Mutating a minibinder against a TlpA family reductase

The target is a TlpA family protein disulfide reductase from Emticicia.

Target sequence: MCKSLSLKKIRFNIDELISTGQRVKTLTEILNNQLTYIDFWASWCVPCRQEMPDSKKLAIDYKNKGINFVYISMDHNPVAWQKAIKQIGLSETHNYLLPKGNDSEIAKKLKIVAIPRYIIMDKEGRIVNSDAPRPSDPKIREVFDDMLKK

Starting binder: MTKLEKFAKKLKKHVKNAEDFKKLAKKEGYPAMLAGDPKDKIEPVFIDKDGNAYAYDPETGKVIEIKQ

In silico complex, binder last:
């Protein structure tokens, strides 16, 4: 039986993620011991921002069902990132900045070619879906519901 | 000719795919990424020193500012 790479913990540089309070965080810390839906976006990414109304509704619908919602920006400009968080109404969510963007170890290991990109990790840090449906796609709810049964 | 217009001409002349776009943008000092869905339509995007974002259309060679 082949081992799946999705069952291994992801090792990243602990200095890659910056919270809105400017504290550096690892990916493991942001998983919060929960099934986690990660949204890779940027303030300049029009299709990313177009998904945010659906993303916020999805987060509300699943918040108390054990799914952690995390937003990782690939902006090189932290001011543009924080402005966009405020503009789109993400201030009450878990927001992190990946200052190296596409050149980050996280982006390379996850083979992020384009954004928006959505990834689901389990509470142990394993990738359980490396190309998850976007918030506006009704299939994401089927995926969540299936994973919550298990 | 502006710095942006010179860069746009280099993009049109040298860039045939997403990797060439990212390499040229990095060489010229512009952070760059792709916006969209690789299975559908993607749009090359680069950022200038002031944080302004621009989309590149390889079919026309035009660079268009993305309003944020």
């Amino acid at each position: 039986m082949c081992k799946s790479l999705s069952l291994k913990k992801i090792r990243f540089n602990i200095d890659e993620l910056i919270s809105t309070g400017q504290r550096v965080k690892t990916l493991t810390e942001i998983l919060n011991n929960q099934l986690t839906y990660i949204d890779f976006w940027a303030s300049w990414c029009v299709p990313c921002r177009q998904e945010m109304p659906d993303s916020k509704k999805l987060a509300i619908d699943y918040k108390n069902k054990g799914i952690n919602f995390v937003y990782i920006s690939m902006d090189h400009n932290p001011v543009a990132w924080q402005k966009a968080i405020k503009q789109i109404g993400l201030s009450e969510t878990h927001n992190y900045l990946l200052p190296k963007g596409n050149d980050s170890e996280i982006a390379k290991k996850l083979k992020i070619v384009a954004i928006p990109r959505y990834i689901i990790m389990d509470k142990e840090g394993r990738i359980v879906n490396s190309d998850a449906p976007r918030p506006s796609d009704p299939k994401i709810r089927e995926v969540f519901d299936d994973m919550l049964k298990k | 000719m502006t710095k942006l217009e010179k860069f746009a001409k280099k993009l049109k002349k040298h860039v045939k795919n997403a990797e060439d776009f990212k390499k040229l943008a990095k060489k010229e000092g512009y952070p760059a990424m792709l916006a969209g869905d690789p299975k559908d339509k993607i749009e090359p995007v680069f950022i200038d020193k002031d944080g302004n974002a621009y989309a590149y259309d390889p079919e026309t060679g035009k660079v268009i500012e993305i309003k944020q």

Every structure and binding effect described here is inferred by computation, not observed in an experiment.

1. What happens with A32I, which enlarges an alanine in the binder's first strand that only grazes the target's N102? Predicted binding is weaker than for the starting design, which remains the current lead. The mutant cannot be placed reliably on the target, so the cause is uncertain, though a branched side chain may be too bulky here.

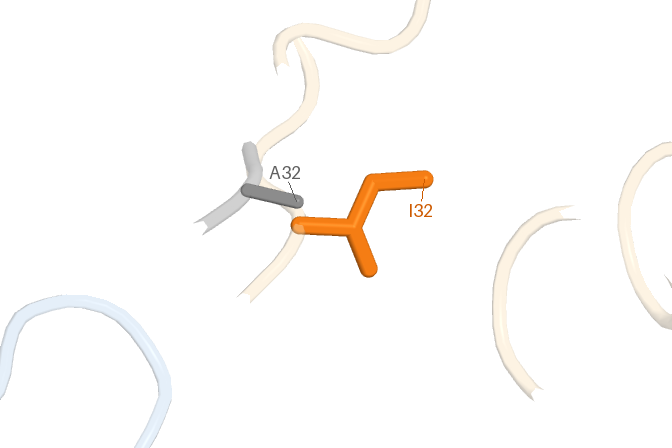
A32I, with no target residue near enough to draw; close-ups show old side chains in gray, new ones in orange and target residues in blue. The close-ups each come from a single predicted structure, whose polar contacts are dashed; the description keeps to bonds found in a majority of the models.

2. Does I42L matter, in a binder loop where the isoleucine has no lasting contact with the target? Predicted binding is essentially unchanged, and the mutation is not kept. The leucine just brushes the target's A114, probably too lightly to count.

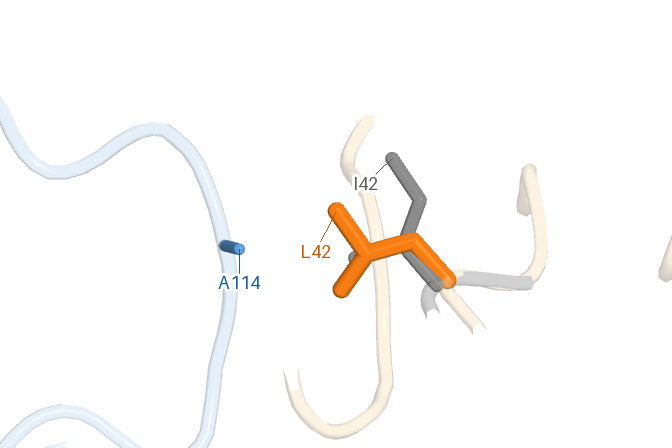
I42L beside the target's A114.

3. Binder loop residue G36 forms a backbone hydrogen bond with the target's I115, while A53, in the third strand, rests against the target's W44. How does G36K+A53K fare? It underperforms badly in silico, and no dependable complex emerges. Either long, charged lysine could crowd a close contact, but their effects cannot be separated.

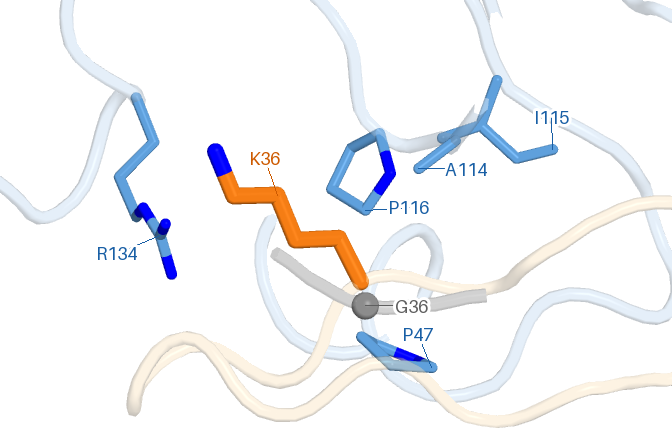
G36K among target residues P47, A114, I115, P116 and R134.

4. What about A32I+A53S, changing the binder alanines beside the target's N102 and W44, respectively? Predicted binding is much weaker, with no trustworthy arrangement to inspect. The loss exceeds that of A32I alone, suggesting that serine adds its own cost, perhaps by bringing a polar hydroxyl against the tryptophan ring.

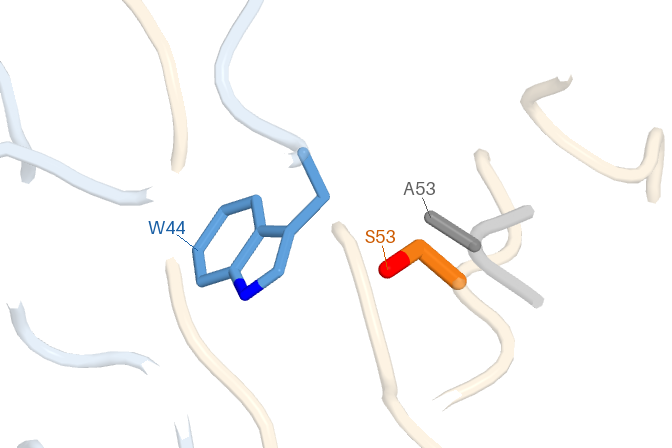
A53S next to the target's W44.

5. In the binder's second helix, K22 skims the target's N102, and in its first strand, A35 sits against the target's P47. What does K22R+A35Y do? This mutant underperforms by a wide margin in silico, and its placement is uncertain. Arginine preserves the charge, so fitting tyrosine into an alanine's space seems the likelier problem, although neither mutation is tested alone.

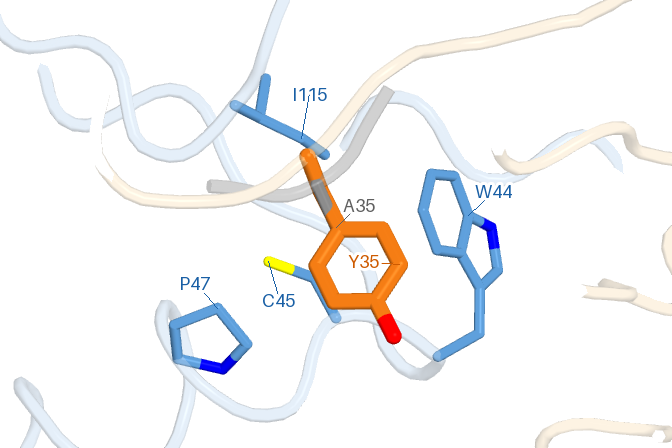
A35Y with target residues W44, C45, P47 and I115.

6. The binder's first-strand M33 nestles among target residues W44, M74, N102 and I115; its neighbor L34 contacts the target's A114 and pairs backbones with I115. Where does M33I+L34A lead? To far weaker predicted binding, without a credible bound structure. Isoleucine branches near the backbone and may lack methionine's reach, while alanine offers less nonpolar surface than leucine.

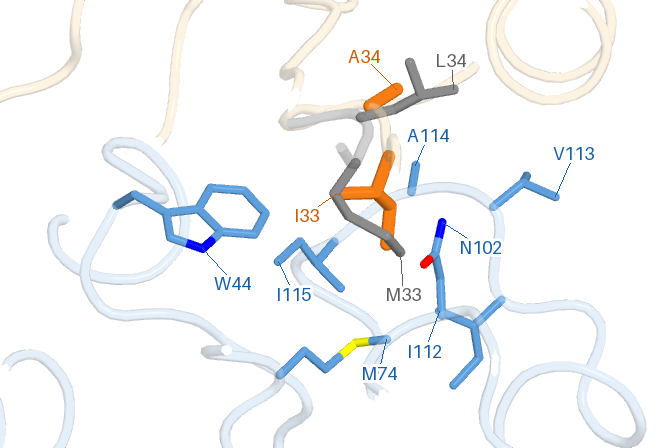
M33I+L34A near target residues including W44, M74, N102, A114 and I115.

7. And M33I+G61E, which pairs that same change near the target's W44 and M74 with one at a fourth-strand glycine lacking steady target contact? It underperforms in silico, though less severely than the previous mutant, and its position is again unresolved. The shared M33I comes under suspicion, but G61E could also contribute.

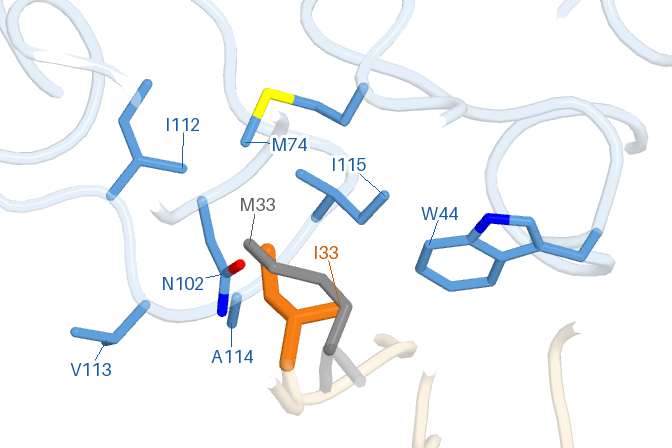
M33I near target residues including W44, M74, N102 and I115.

8. Binder loop residue I66 lightly touches the target's W44 and V46. What follows when I66F puts a ring there? Predicted binding becomes much weaker. No reliable structure shows why, but the larger, rigid ring may not fit beside the tryptophan. The starting design is still the current lead.

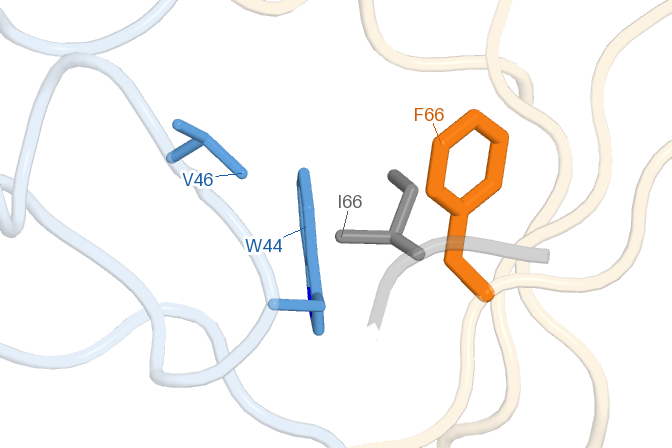
I66F beside the target's W44 and V46.

9. How does M33Y+P38S compare, replacing both the methionine among target residues W44, M74, N102 and I115 and a loop proline lying against the target's A114? It greatly outperforms the starting design in silico and becomes the current lead. The tyrosine retains contact with the target's W44, M74 and N102, trades I115 for H76 and G101, and hydrogen-bonds to H76 and the N102 backbone. The binder's S38 makes no steady contact, while its K22 gains a hydrogen bond to the backbone of target V113. A ring with a polar tip plausibly suits this partly nonpolar, partly polar site, though P38S may share the credit.

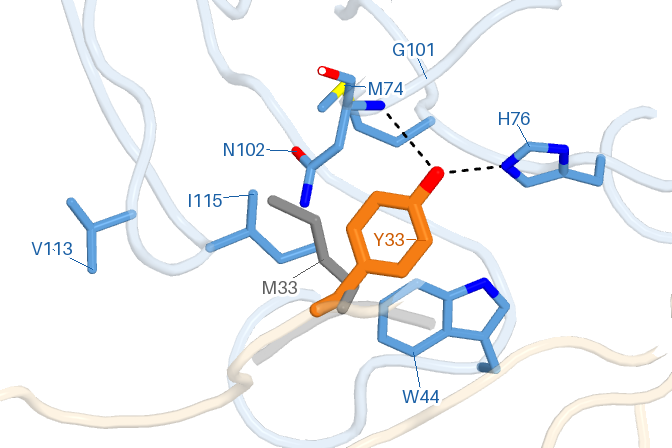
M33Y among target residues including W44, M74, H76, G101 and N102.

10. At the current lead's C-terminal end, I66 and Q68 both lean on the target's W44, and Q68 also meets the target's A80. What comes of I66V+Q68Y? Predicted binding is weaker. Valine still reaches W44, and tyrosine lies against target residues S43, W44 and R49, but the A80 contact disappears, as does the bond from binder K22 to target V113. The new tail may shift how the binder sits.

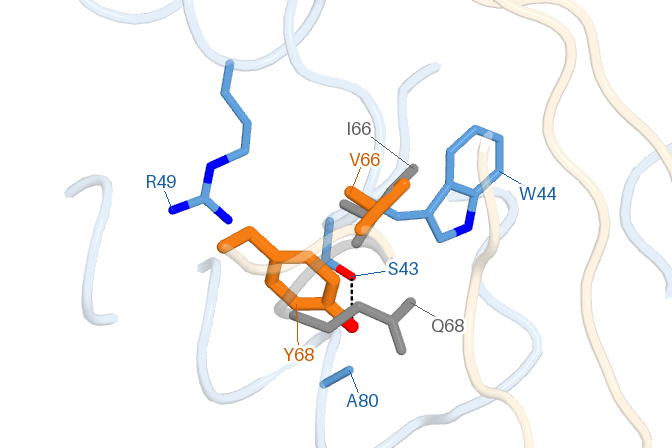
I66V+Q68Y with target residues S43, W44, R49 and A80, the old binder overlaid on the new pose.

11. Does L34I change anything, at the strand position that touches the target's A114 and hydrogen-bonds to its I115? The mutant ties with the current lead in silico and is not carried forward. Isoleucine preserves both interactions, presumably because the bond uses only backbone atoms and the side chains are similarly nonpolar.

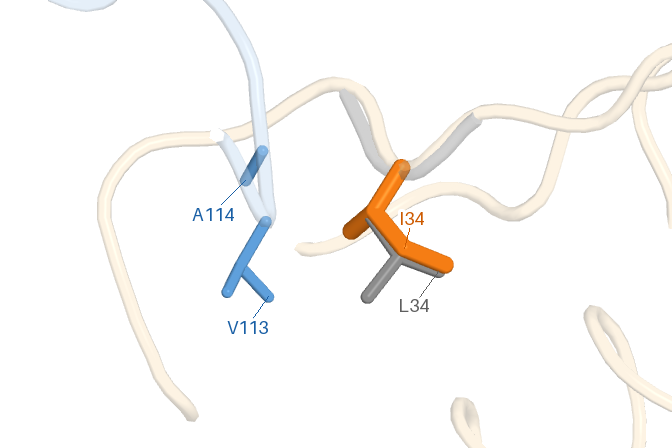
L34I beside the target's V113 and A114.

12. The binder's Y33 spans target residues W44, M74 and G101 and bonds to H76 and N102, while its loop residue D37 grazes the target's R134. What is the effect of Y33H+D37E? Predicted binding is far weaker, and the complex is poorly defined. Histidine is aromatic and polar, yet may be too short to reach tyrosine's partners; the glutamate's share is unknown.

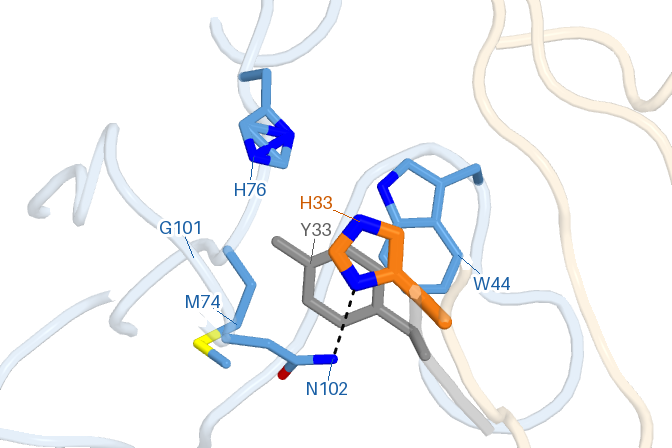
Y33H with target residues W44, M74, H76, G101 and N102.

13. Binder residues A53 and Q68 both contact the target's W44, with Q68 also reaching its A80. What if A53L+Q68V makes both more hydrophobic? In silico, the mutant underperforms heavily, with no convincing placement. Leucine may overfill the space beside the tryptophan, or valine may lack glutamine's reach and polarity.

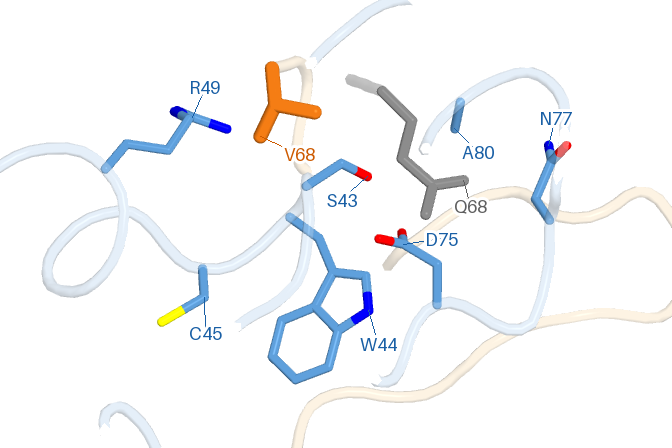
Q68V overlaid on the earlier design's pose, near target residues including S43, W44 and A80.

14. What should we expect from Y33I+L34A, which changes the tyrosine bonded to the target's H76 and N102 and the leucine against its A114? Predicted binding is much weaker than for the current lead. The new contacts are unresolved, but isoleucine cannot make side-chain hydrogen bonds, and alanine probably covers less of the target.

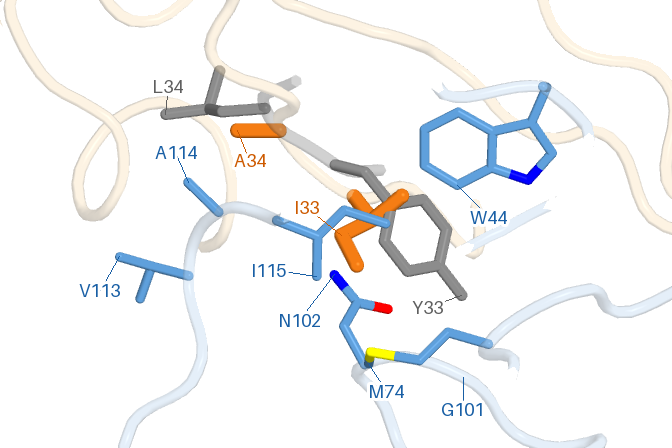
Y33I+L34A near target residues including W44, M74, N102 and A114.

15. Does Y33A+L34P behave differently, at those same strand positions facing the target's H76, N102, A114 and I115? It too underperforms sharply in silico and yields no settled complex. Alanine removes the ring, and proline lacks the amide hydrogen used in strand pairing, so either could be responsible.

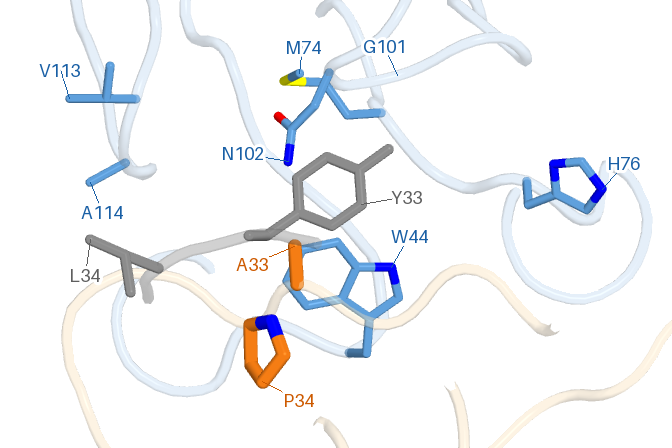
Y33A+L34P near target residues including W44, M74, H76, N102 and A114.

16. From the binder's second helix, K22 hydrogen-bonds to the backbone of the target's V113. How does K22L turn out? Predicted binding is stronger, and this mutant becomes the current lead. Leucine gives up the bond and only brushes V113, so the contacts do not explain the gain. One possibility is that keeping a charged lysine partly out of water costs more than its bond repays.

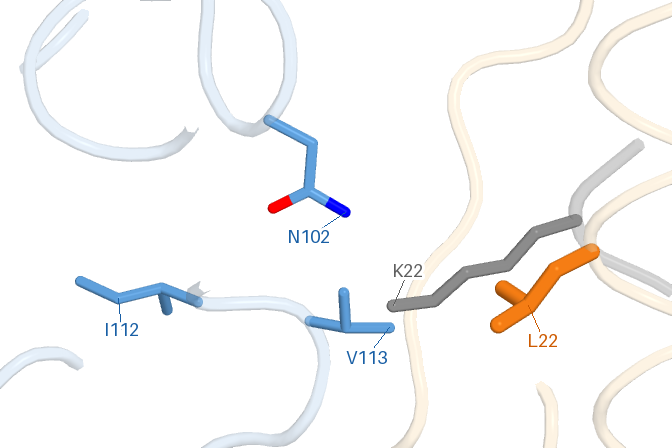
K22L with target residues N102, I112 and V113.

17. In the loop after the binder's first strand, D37 makes glancing contact with the target's R134, and I42 has no steady partner. What does D37T+I42L bring? It outperforms the current lead in silico, and both mutations are carried forward. Threonine settles against the target's P116 and R134, while leucine makes no lasting contact. Since I42L alone is neutral in the starting design, D37T probably drives the gain, perhaps because its methyl group suits proline and the nonpolar stretch of arginine.

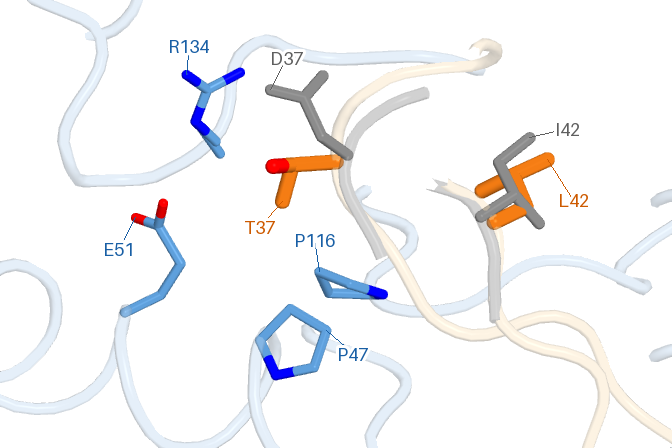
D37T+I42L with target residues P47, E51, P116 and R134.

18. What happens when Y33I+A35D replaces the tyrosine bonded to the target's H76 and N102 and the alanine against its P47? Predicted binding is far weaker. Isoleucine contacts target residues W44, V113, A114 and I115, abandoning M74, H76 and N102, and aspartate lies against the target's W44, C45 and P47. Binder T37 exchanges its packing against target P116 and R134 for contact with P47 and a backbone hydrogen bond to R134, and binder K39 gains a salt bridge with target D131. These additions apparently cannot offset losing the tyrosine while putting a charge on a nonpolar patch.

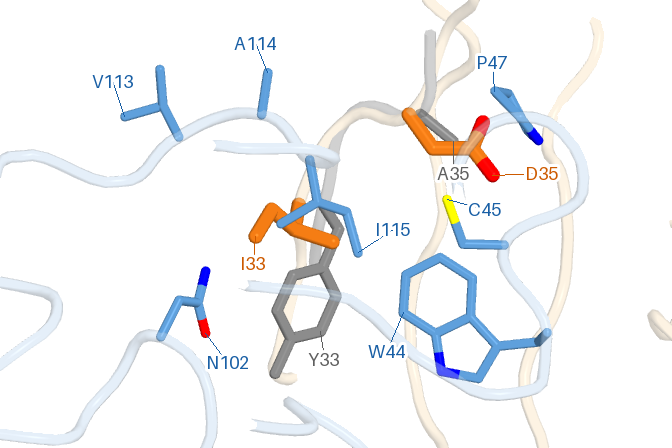
Y33I+A35D near target residues including W44, C45, P47, V113 and I115.

The best design overall is mutant 17, which carries K22L+M33Y+D37T+P38S+I42L. Its interface is confidently modelled, and its predicted binding is much stronger than the starting design's.

Final sequence: MTKLEKFAKKLKKHVKNAEDFLKLAKKEGYPAYLAGTSKDKLEPVFIDKDGNAYAYDPETGKVIEIKQ

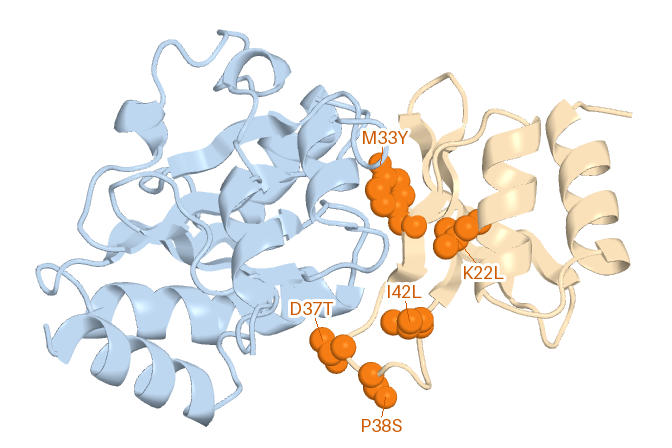
The whole final complex, with the target in pale blue, the binder in pale orange and side chains that differ from the start as orange spheres.

So what does this target want from a binder? The predictions favor a first strand and adjoining loop that pair with the target's backbone, with binder L34 bonding to target V113 and I115, and binder G36 to I115. At binder position 33 they favor tyrosine, which lies against the target's W44 and M74 and hydrogen-bonds to its H76 and N102. Position 34 accepts leucine or isoleucine against target A114. Leucine is preferred to lysine at binder position 22, and threonine appears to suit position 37, beside target P116 and R134.

The target's W44 is the other center of the modelled interface, surrounded by binder residues Y33, V45, I47, A53, I66 and Q68, the last also hydrogen-bonding to target S43. The predictions favor retaining this largely nonpolar cradle and keeping binder positions 32, 35, 36 and 53 small. They disfavor isoleucine at 32 and phenylalanine at 66. On the less direct evidence of paired mutations, they also disfavor shorter side chains at 33, alanine or proline at 34, and bulk or charge at 35, 36 and 53.